The surface covered by this nanobody was a set of neighbouring beta strands and their loops on a putative pterin-4-alpha-carbinolamine dehydratase from Novosphingobium aromaticivorans. It offered a mixture of charged side chains and hydrophobic patches. All structures and binding outcomes described here came from computational prediction, and none was measured.

Target sequence: MTVARLTDAERDALLAELPEWALREDGLAIVRTFRFADFSQAWGFMNRVALHAEKTDHHPEWFNVYNRVEVTLTTHDADGLSARDADMARAMESFL

Starting nanobody sequence: QVQLQESGGGLVQPGGSLRLSCAASGFTFSNYLMSWVRQAPGEGREWVSDISGMLAIKYYADSVKGRFTIARDNVKNTLYLLMDSLKSDDTAVYYCARELLGGGPVIEYDYWGQGTQVTVSS

Modelled complex:
């Protein structure tokens, strides 16, 4: 099953909607750094995201150290960005 | 012992280019967000750019976006700032700064280099 890649217009609209997210230099992913009050808050955020990712079968690439979480969203089946990345980014924003 | 040492500054004409380097030692470089911060004569410090640790996620101040490129080499423990299309307003001492881990939701820095002077003048 082919997952549709976002058009340039859809991608630009997404980045305008979510100004804390940036396009990766190759244009194939969106990225954001999240910073929390402490590790407990960062871990709680990651756990809420992990449960959501499992329910939706779409998972972030991420790295955590102390209160900082670095996130990359991309869709392998689309060879770039898809609506799944947009939906995950919005979910992450809602967990803040 | 944590050390940050900037180099690559100098005198350039408007429209010119420079590449700044910051050699880091004494800590696990890839775990830390690193920043360039500059200070013009008689002014406060102005944030220029961030690059996150492992994933190298980059952010830029509006004043330099499209002209400057931040990069890091986590094997060589070196932070870079590639500056193109330089303007007189870019004249400043440029500092390499390390994120204070666990410092809360707003970035604070626990170590600074000594700075390297960039002068853009005809």
């Amino acid at each position: 099953m082919t997952v549709a890649r976002l058009t340039d217009a859809e991608r630009d609209a997404l980045l305008a909607e979510l100004p804390e997210w940036a396009l990766r230099e190759d244009g194939l992913a969106i990225v954001r750094t999240f910073r929390f009050a402490d590790f407990s808050q960062a871990w709680g955020f990651m756990n809420r995201v992990a449960l959501h990712a499992e329910k939706t079968d779409h998972h972030p690439e991420w790295f955590n150290v102390y209160n900082r979480v670095e996130v990359t969203l991309t869709t392998h089946d689309a060879d770039g960005l898809s609506a799944r990345d947009a939906d995950m980014a919005r979910a992450m924003e809602s967990f803040l | 012992q944590v050390q940050l040492q900037e180099s690559g500054g100098g005198l350039v004409q408007p429209g010119g280019s420079l590449r700044l380097s910051c050699a880091a030692s004494g800590f696990t470089f890839s775990n830390y967000l690193m920043s360039w911060v500059r200070q013009a004569p008689g002014e406060g410090r102005e944030w220029v750019s961030d690059i996150s640790g492992m994933l190298a996620i980059k952010y830029y101040a509006d004043s330099v976006k499209g002209r400057f490129t931040i990069a890091r080499d986590n094997v060589k423990n070196t932070l870079y700032l590639l500056m193109d299309s330089l303007k007189s307003d870019d004249t400043a001492v440029y500092y390499c700064a390390r994120e204070l881990l666990g410092g809360g939701p707003v970035i604070e820095y626990d170590y600074w280099g000594q700075g390297t002077q960039v002068t853009v003048s005809s």

Residues are numbered sequentially along each chain, without an antibody numbering scheme. At the start, the binder's CDR2 lay against the strands and made several hydrogen bonds to the target's Glu70, while CDR1 met the target's Arg68. In CDR3, Glu99 formed salt bridges with the target's Arg35 and Arg68, and the residues after it reached the target loops carrying Phe36 and Asn67.

## Mutant 1: I107D

The binder's Ile107, in CDR3, rested against the target's Arg35 and was swapped for aspartate. The mutant scored far below the starting design, which remained the incumbent.

No reliable bound structure emerged. An acid beside an arginine might suggest a salt bridge, but arginine also has a hydrocarbon stem that isoleucine can cover. Aspartate probably gave up that packing and brought a charge that was costly to bury.

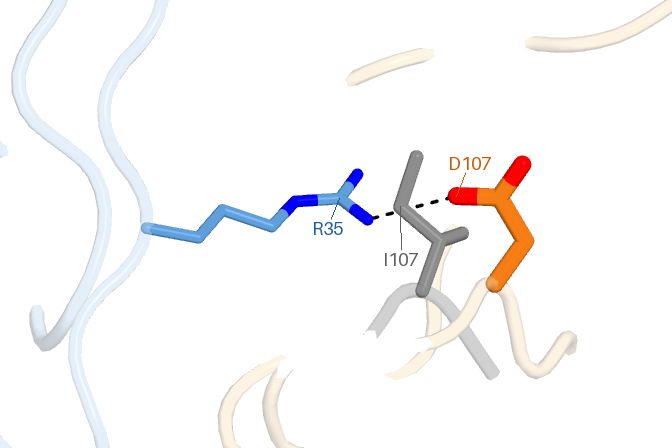
I107D beside the target's Arg35, with the old side chain in gray, the new one in orange and target residues in blue. The close-ups each come from a single predicted structure, whose polar contacts are dashed; a bond that most other predictions lack is treated as absent in the text.

## Mutant 2: S52H

Histidine replaced Ser52 of CDR2, which touched the target's Glu70 and hydrogen-bonded to it. Predicted binding was much weaker, and the swap was dropped.

The complex could not be modelled with confidence. A likely explanation is that the small hydroxyl fitted closely against Glu70, where a ring could neither find room nor reproduce the bond.

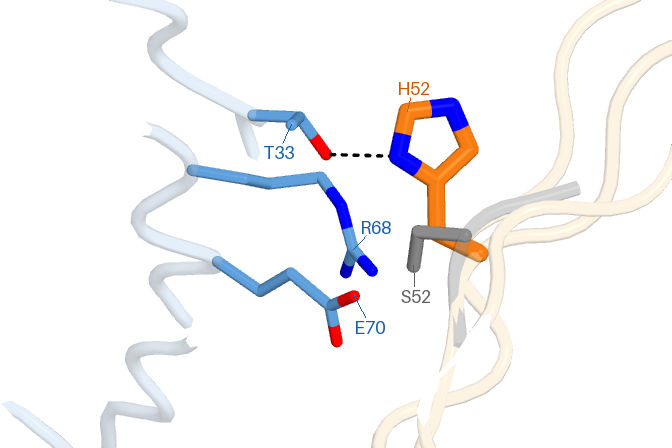
S52H with the target's Thr33, Arg68 and Glu70.

## Mutant 3: S52Y

The same serine, partner of the target's Glu70, was next changed to tyrosine. Predicted affinity fell sharply against the incumbent.

Again there was no trustworthy pose to inspect. Tyrosine keeps a hydroxyl but holds it at the far end of a large ring, so it presumably could not bond from where serine did.

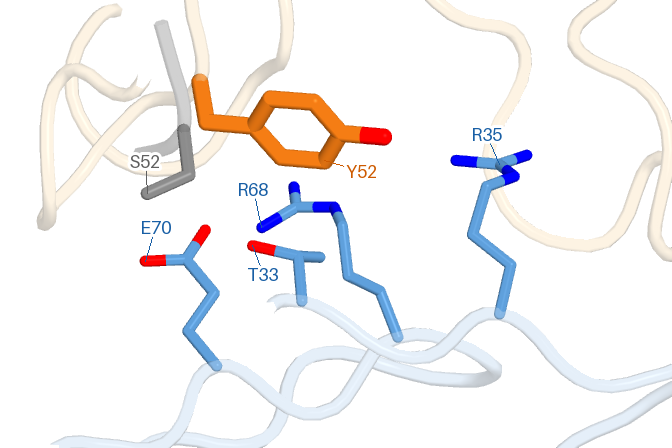
S52Y with the target's Thr33, Arg35, Arg68 and Glu70.

## Mutant 4: P105I

Pro105 in CDR3, which lay against the target's Phe36, became isoleucine. This was a better predicted binder and took over as the incumbent.

Ile105 kept the contact with Phe36, added the target's Ala37 and made a backbone hydrogen bond to the target's Arg35. Replacing proline frees a backbone amide and relaxes the loop, while isoleucine supplies a branched hydrophobic surface. Either could have helped, although this hydrogen bond did not persist in all later designs.

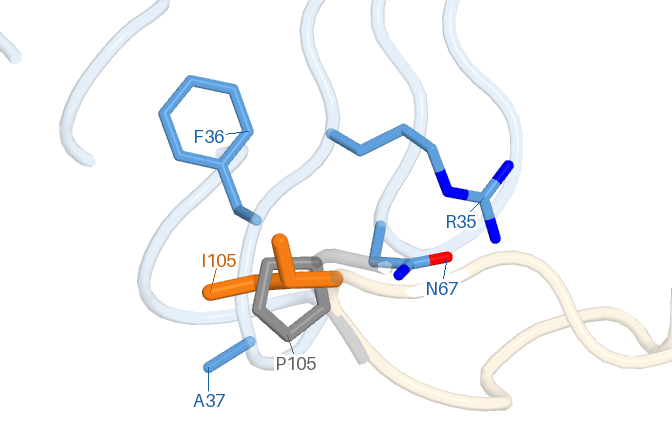
P105I among the target's Arg35, Phe36, Ala37 and Asn67.

## Mutant 5: G103L

Leucine was introduced at Gly103, a CDR3 residue with no consistent target contact. The mutant scored about level with the incumbent and was not kept.

Leu103 only grazed the target's Ala37, Asp38 and Asn67. Backbone hydrogen bonds appeared at binder residues 100, 102 and 104, while Ile105 lost its bond to the target's Arg35 and Leu55 lost contact with the target's Val71. These gains and losses may have cancelled out.

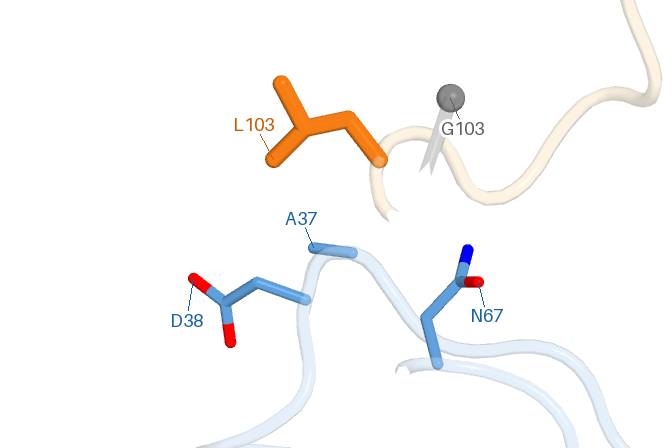
G103L near the target's Ala37, Asp38 and Asn67.

## Mutant 6: S52K

Lysine took the place of the binder's Ser52 and its hydrogen bond to the target's Glu70. The result was a far poorer predicted binder than the incumbent.

No dependable binding arrangement was found. Although lysine complements glutamate in charge, its long chain probably could not fit where serine sat, and the target's nearby arginines may have repelled it.

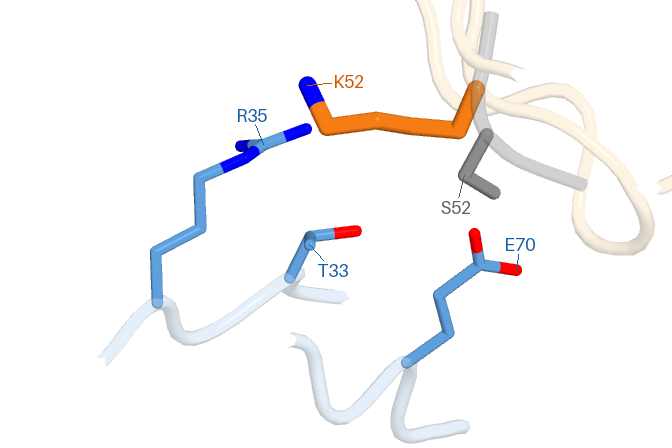
S52K with the target's Thr33, Arg35 and Glu70.

## Mutant 7: M54R

Met54 of CDR2 leaned on the target's Phe63 and bonded through its backbone to Glu70. With arginine in its place, predicted affinity fell, so methionine stayed.

Arg54 preserved both contacts. Elsewhere the binder's Glu99 and Gly102 gained interactions, while Ile57 lost its packing against the target's Glu70 and Ile105 against Ala37. The contacts gave no clear explanation, but a neutral, hydrophobic side chain plausibly suited Phe63 better than a strongly hydrated one.

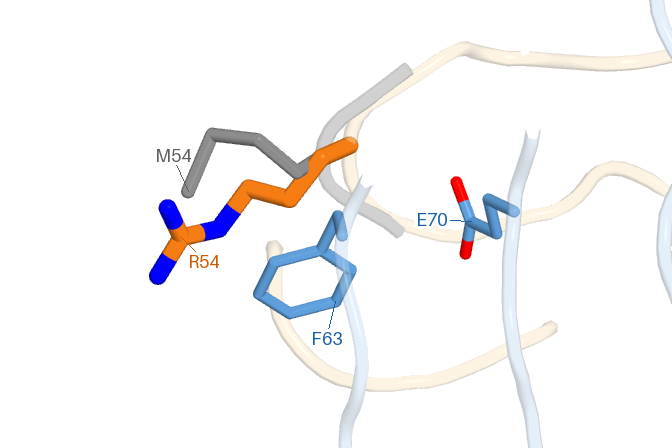
M54R beside the target's Phe63 and Glu70.

## Mutant 8: S52H

Histidine was tried again in place of Ser52, the hydrogen-bond partner of the target's Glu70, this time in the binder carrying Ile105. It scored far below the incumbent.

The binder once more lacked a convincing pose, so the change in CDR3 had not rescued this swap. Histidine, tyrosine and lysine differ chemically but are all much larger than serine, which points to limited space as the shared problem.

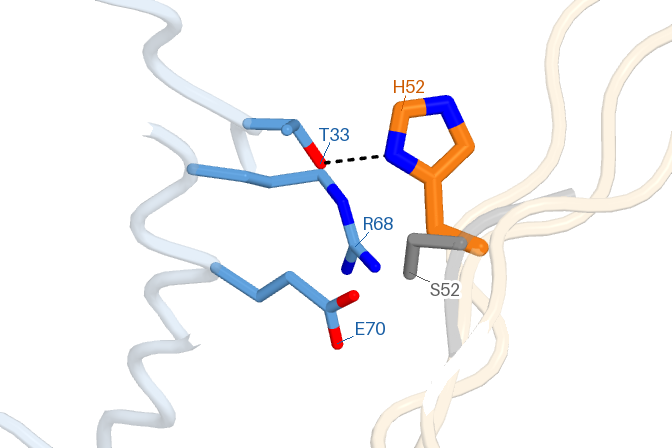
S52H in the Ile105 background, with the target's Thr33, Arg68 and Glu70.

## Mutant 9: N31F

Asn31 in CDR1, whose backbone bonded to the target's Arg68, was swapped for phenylalanine. Predicted binding was essentially unchanged, and the incumbent stood.

The backbone bond survived, and the ring reached the target's Val65. Several CDR2 contacts shifted, and the binder's Ile105 lost touch with the target's Ala37. The position appeared tolerant, perhaps because its hydrogen bond did not require a particular side chain.

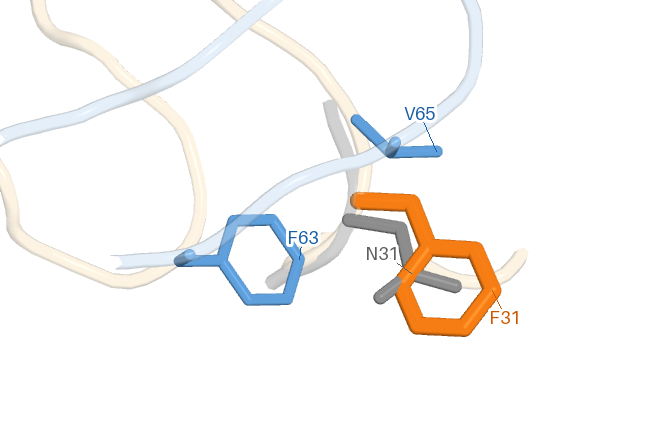
N31F near the target's Phe63 and Val65.

## Mutant 10: I107P

Proline replaced the binder's Ile107, which covered part of the target's Arg35. Predicted affinity fell steeply, and isoleucine was retained.

The modelled complex was too uncertain to read contacts from. Proline has less reach than isoleucine and constrains the backbone, so it may have both lost the packing and distorted CDR3. Together with the aspartate result, this suggested a need for hydrophobic bulk here.

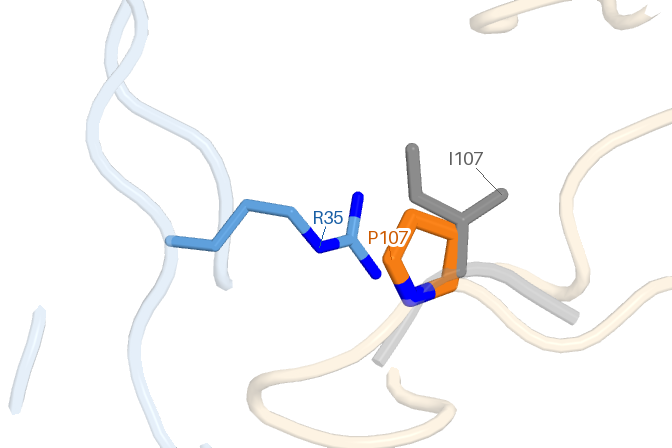
I107P beside the target's Arg35.

## Mutant 11: G104L

In the incumbent, Gly104 of CDR3 made backbone hydrogen bonds to the target's Arg35 and Asn67. Swapping it for leucine gave a much poorer predicted binder, which was discarded.

The mutant could not be placed reliably on the target. Glycine allows close approach and backbone angles that other residues disfavor, and leucine may have denied the loop either.

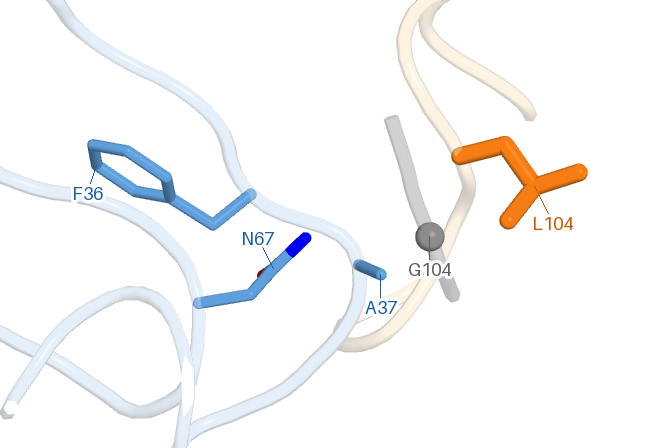
G104L with the target's Phe36, Ala37 and Asn67.

## Mutant 12: L100E

Leu100 in CDR3, which at most brushed the target's Arg35, became glutamate. Predicted affinity held about steady, and the swap was not carried forward.

Glu100 found no lasting partner, and the binder's Ile105 lost its contact with the target's Ala37. Having an arginine in the neighbourhood was evidently not enough to produce a salt bridge.

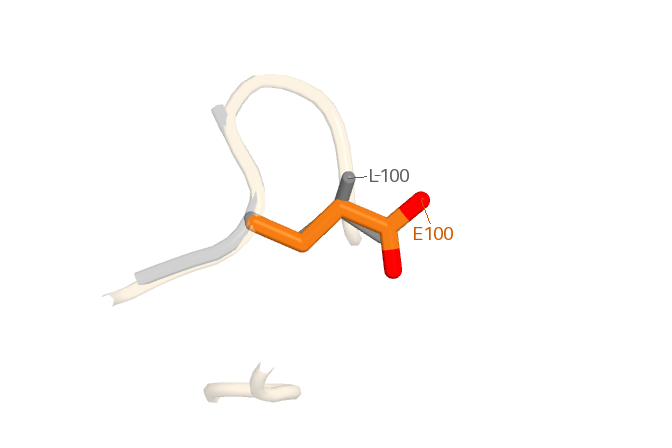
L100E, with no target residue close enough to be drawn.

## Mutant 13: L55F

Phenylalanine replaced Leu55 of CDR2, which sat against the target's Glu70 and Val71 and made a backbone hydrogen bond to Glu70. Predicted binding was stronger, and the new incumbent carried L55F/P105I.

Phe55 retained those interactions and also reached the target's Glu61, Trp62, Phe63 and Thr72. The broad, flat ring probably covered this part of the sheet more completely than leucine, spanning two strands without disturbing the backbone bond.

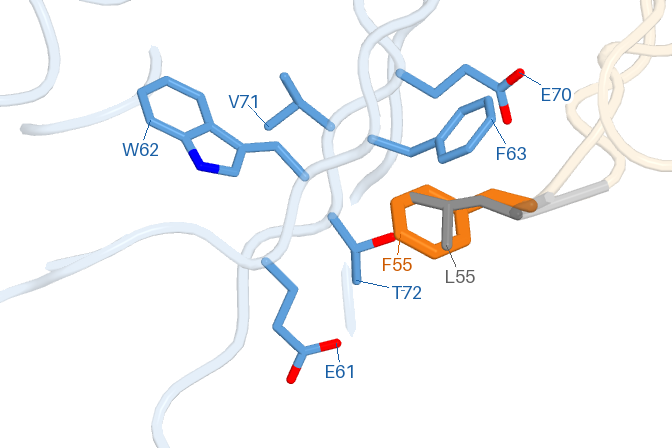
L55F against the target's Glu61, Trp62, Phe63, Glu70, Val71 and Thr72.

## Mutant 14: L100Y

The binder's Leu100, which had no stable target contact in this incumbent, was swapped for tyrosine. The mutant scored above the incumbent and replaced it.

Tyr100 made no stable contact either. Elsewhere, the binder's Asn31 gained packing against the target's Val65 and Gly103 a backbone hydrogen bond to Asn67, while Gly104 lost its bond to Arg35. Direct contacts did not explain the gain, though tyrosine may have influenced the shape of CDR3.

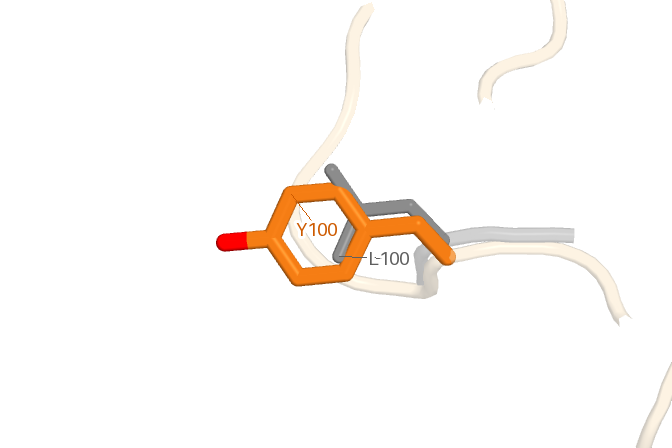
L100Y, with no target residue near enough to appear.

## The final design

The best design carried L55F/P105I/L100Y. It was a far better predicted binder than the start, with a confidently modelled interface.

Final sequence: QVQLQESGGGLVQPGGSLRLSCAASGFTFSNYLMSWVRQAPGEGREWVSDISGMFAIKYYADSVKGRFTIARDNVKNTLYLLMDSLKSDDTAVYYCAREYLGGGIVIEYDYWGQGTQVTVSS

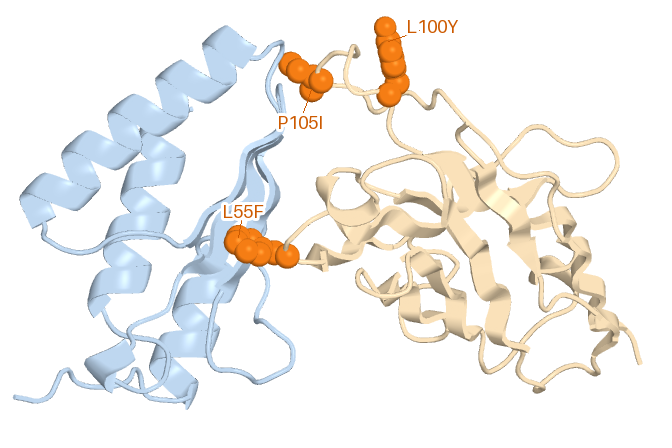
The whole final complex, with the target in pale blue, the binder in pale orange and the side chains changed by L55F/P105I/L100Y as orange spheres.

## What this target wants

The predictions favored a CDR2 anchored on the target's Glu70 by a small Ser52 and the backbone of binder residues 53 to 55. Around that anchor they preferred hydrophobic side chains, with Met54 against the target's Phe63 and an aromatic Phe55 across the strands. In CDR3 they favored glycine at 104, isoleucine at 105 against the target's Phe36 and Ala37, and isoleucine at 107 against Arg35. Tyrosine at 100 helped, apparently indirectly. The salt bridges from the binder's Lys58 to the target's Glu25, and from Glu99 to Arg35 and Arg68, were present at both start and finish but were never tested.

The predictions argued against large residues at binder position 52, leucine at 104, aspartate or proline at 107, and arginine at 54. Extra hydrophobic bulk at 31 or 103 made little difference. No newly introduced charge improved predicted binding, even near an opposite charge on the target, so close fit and hydrophobic coverage were the better guides on this surface.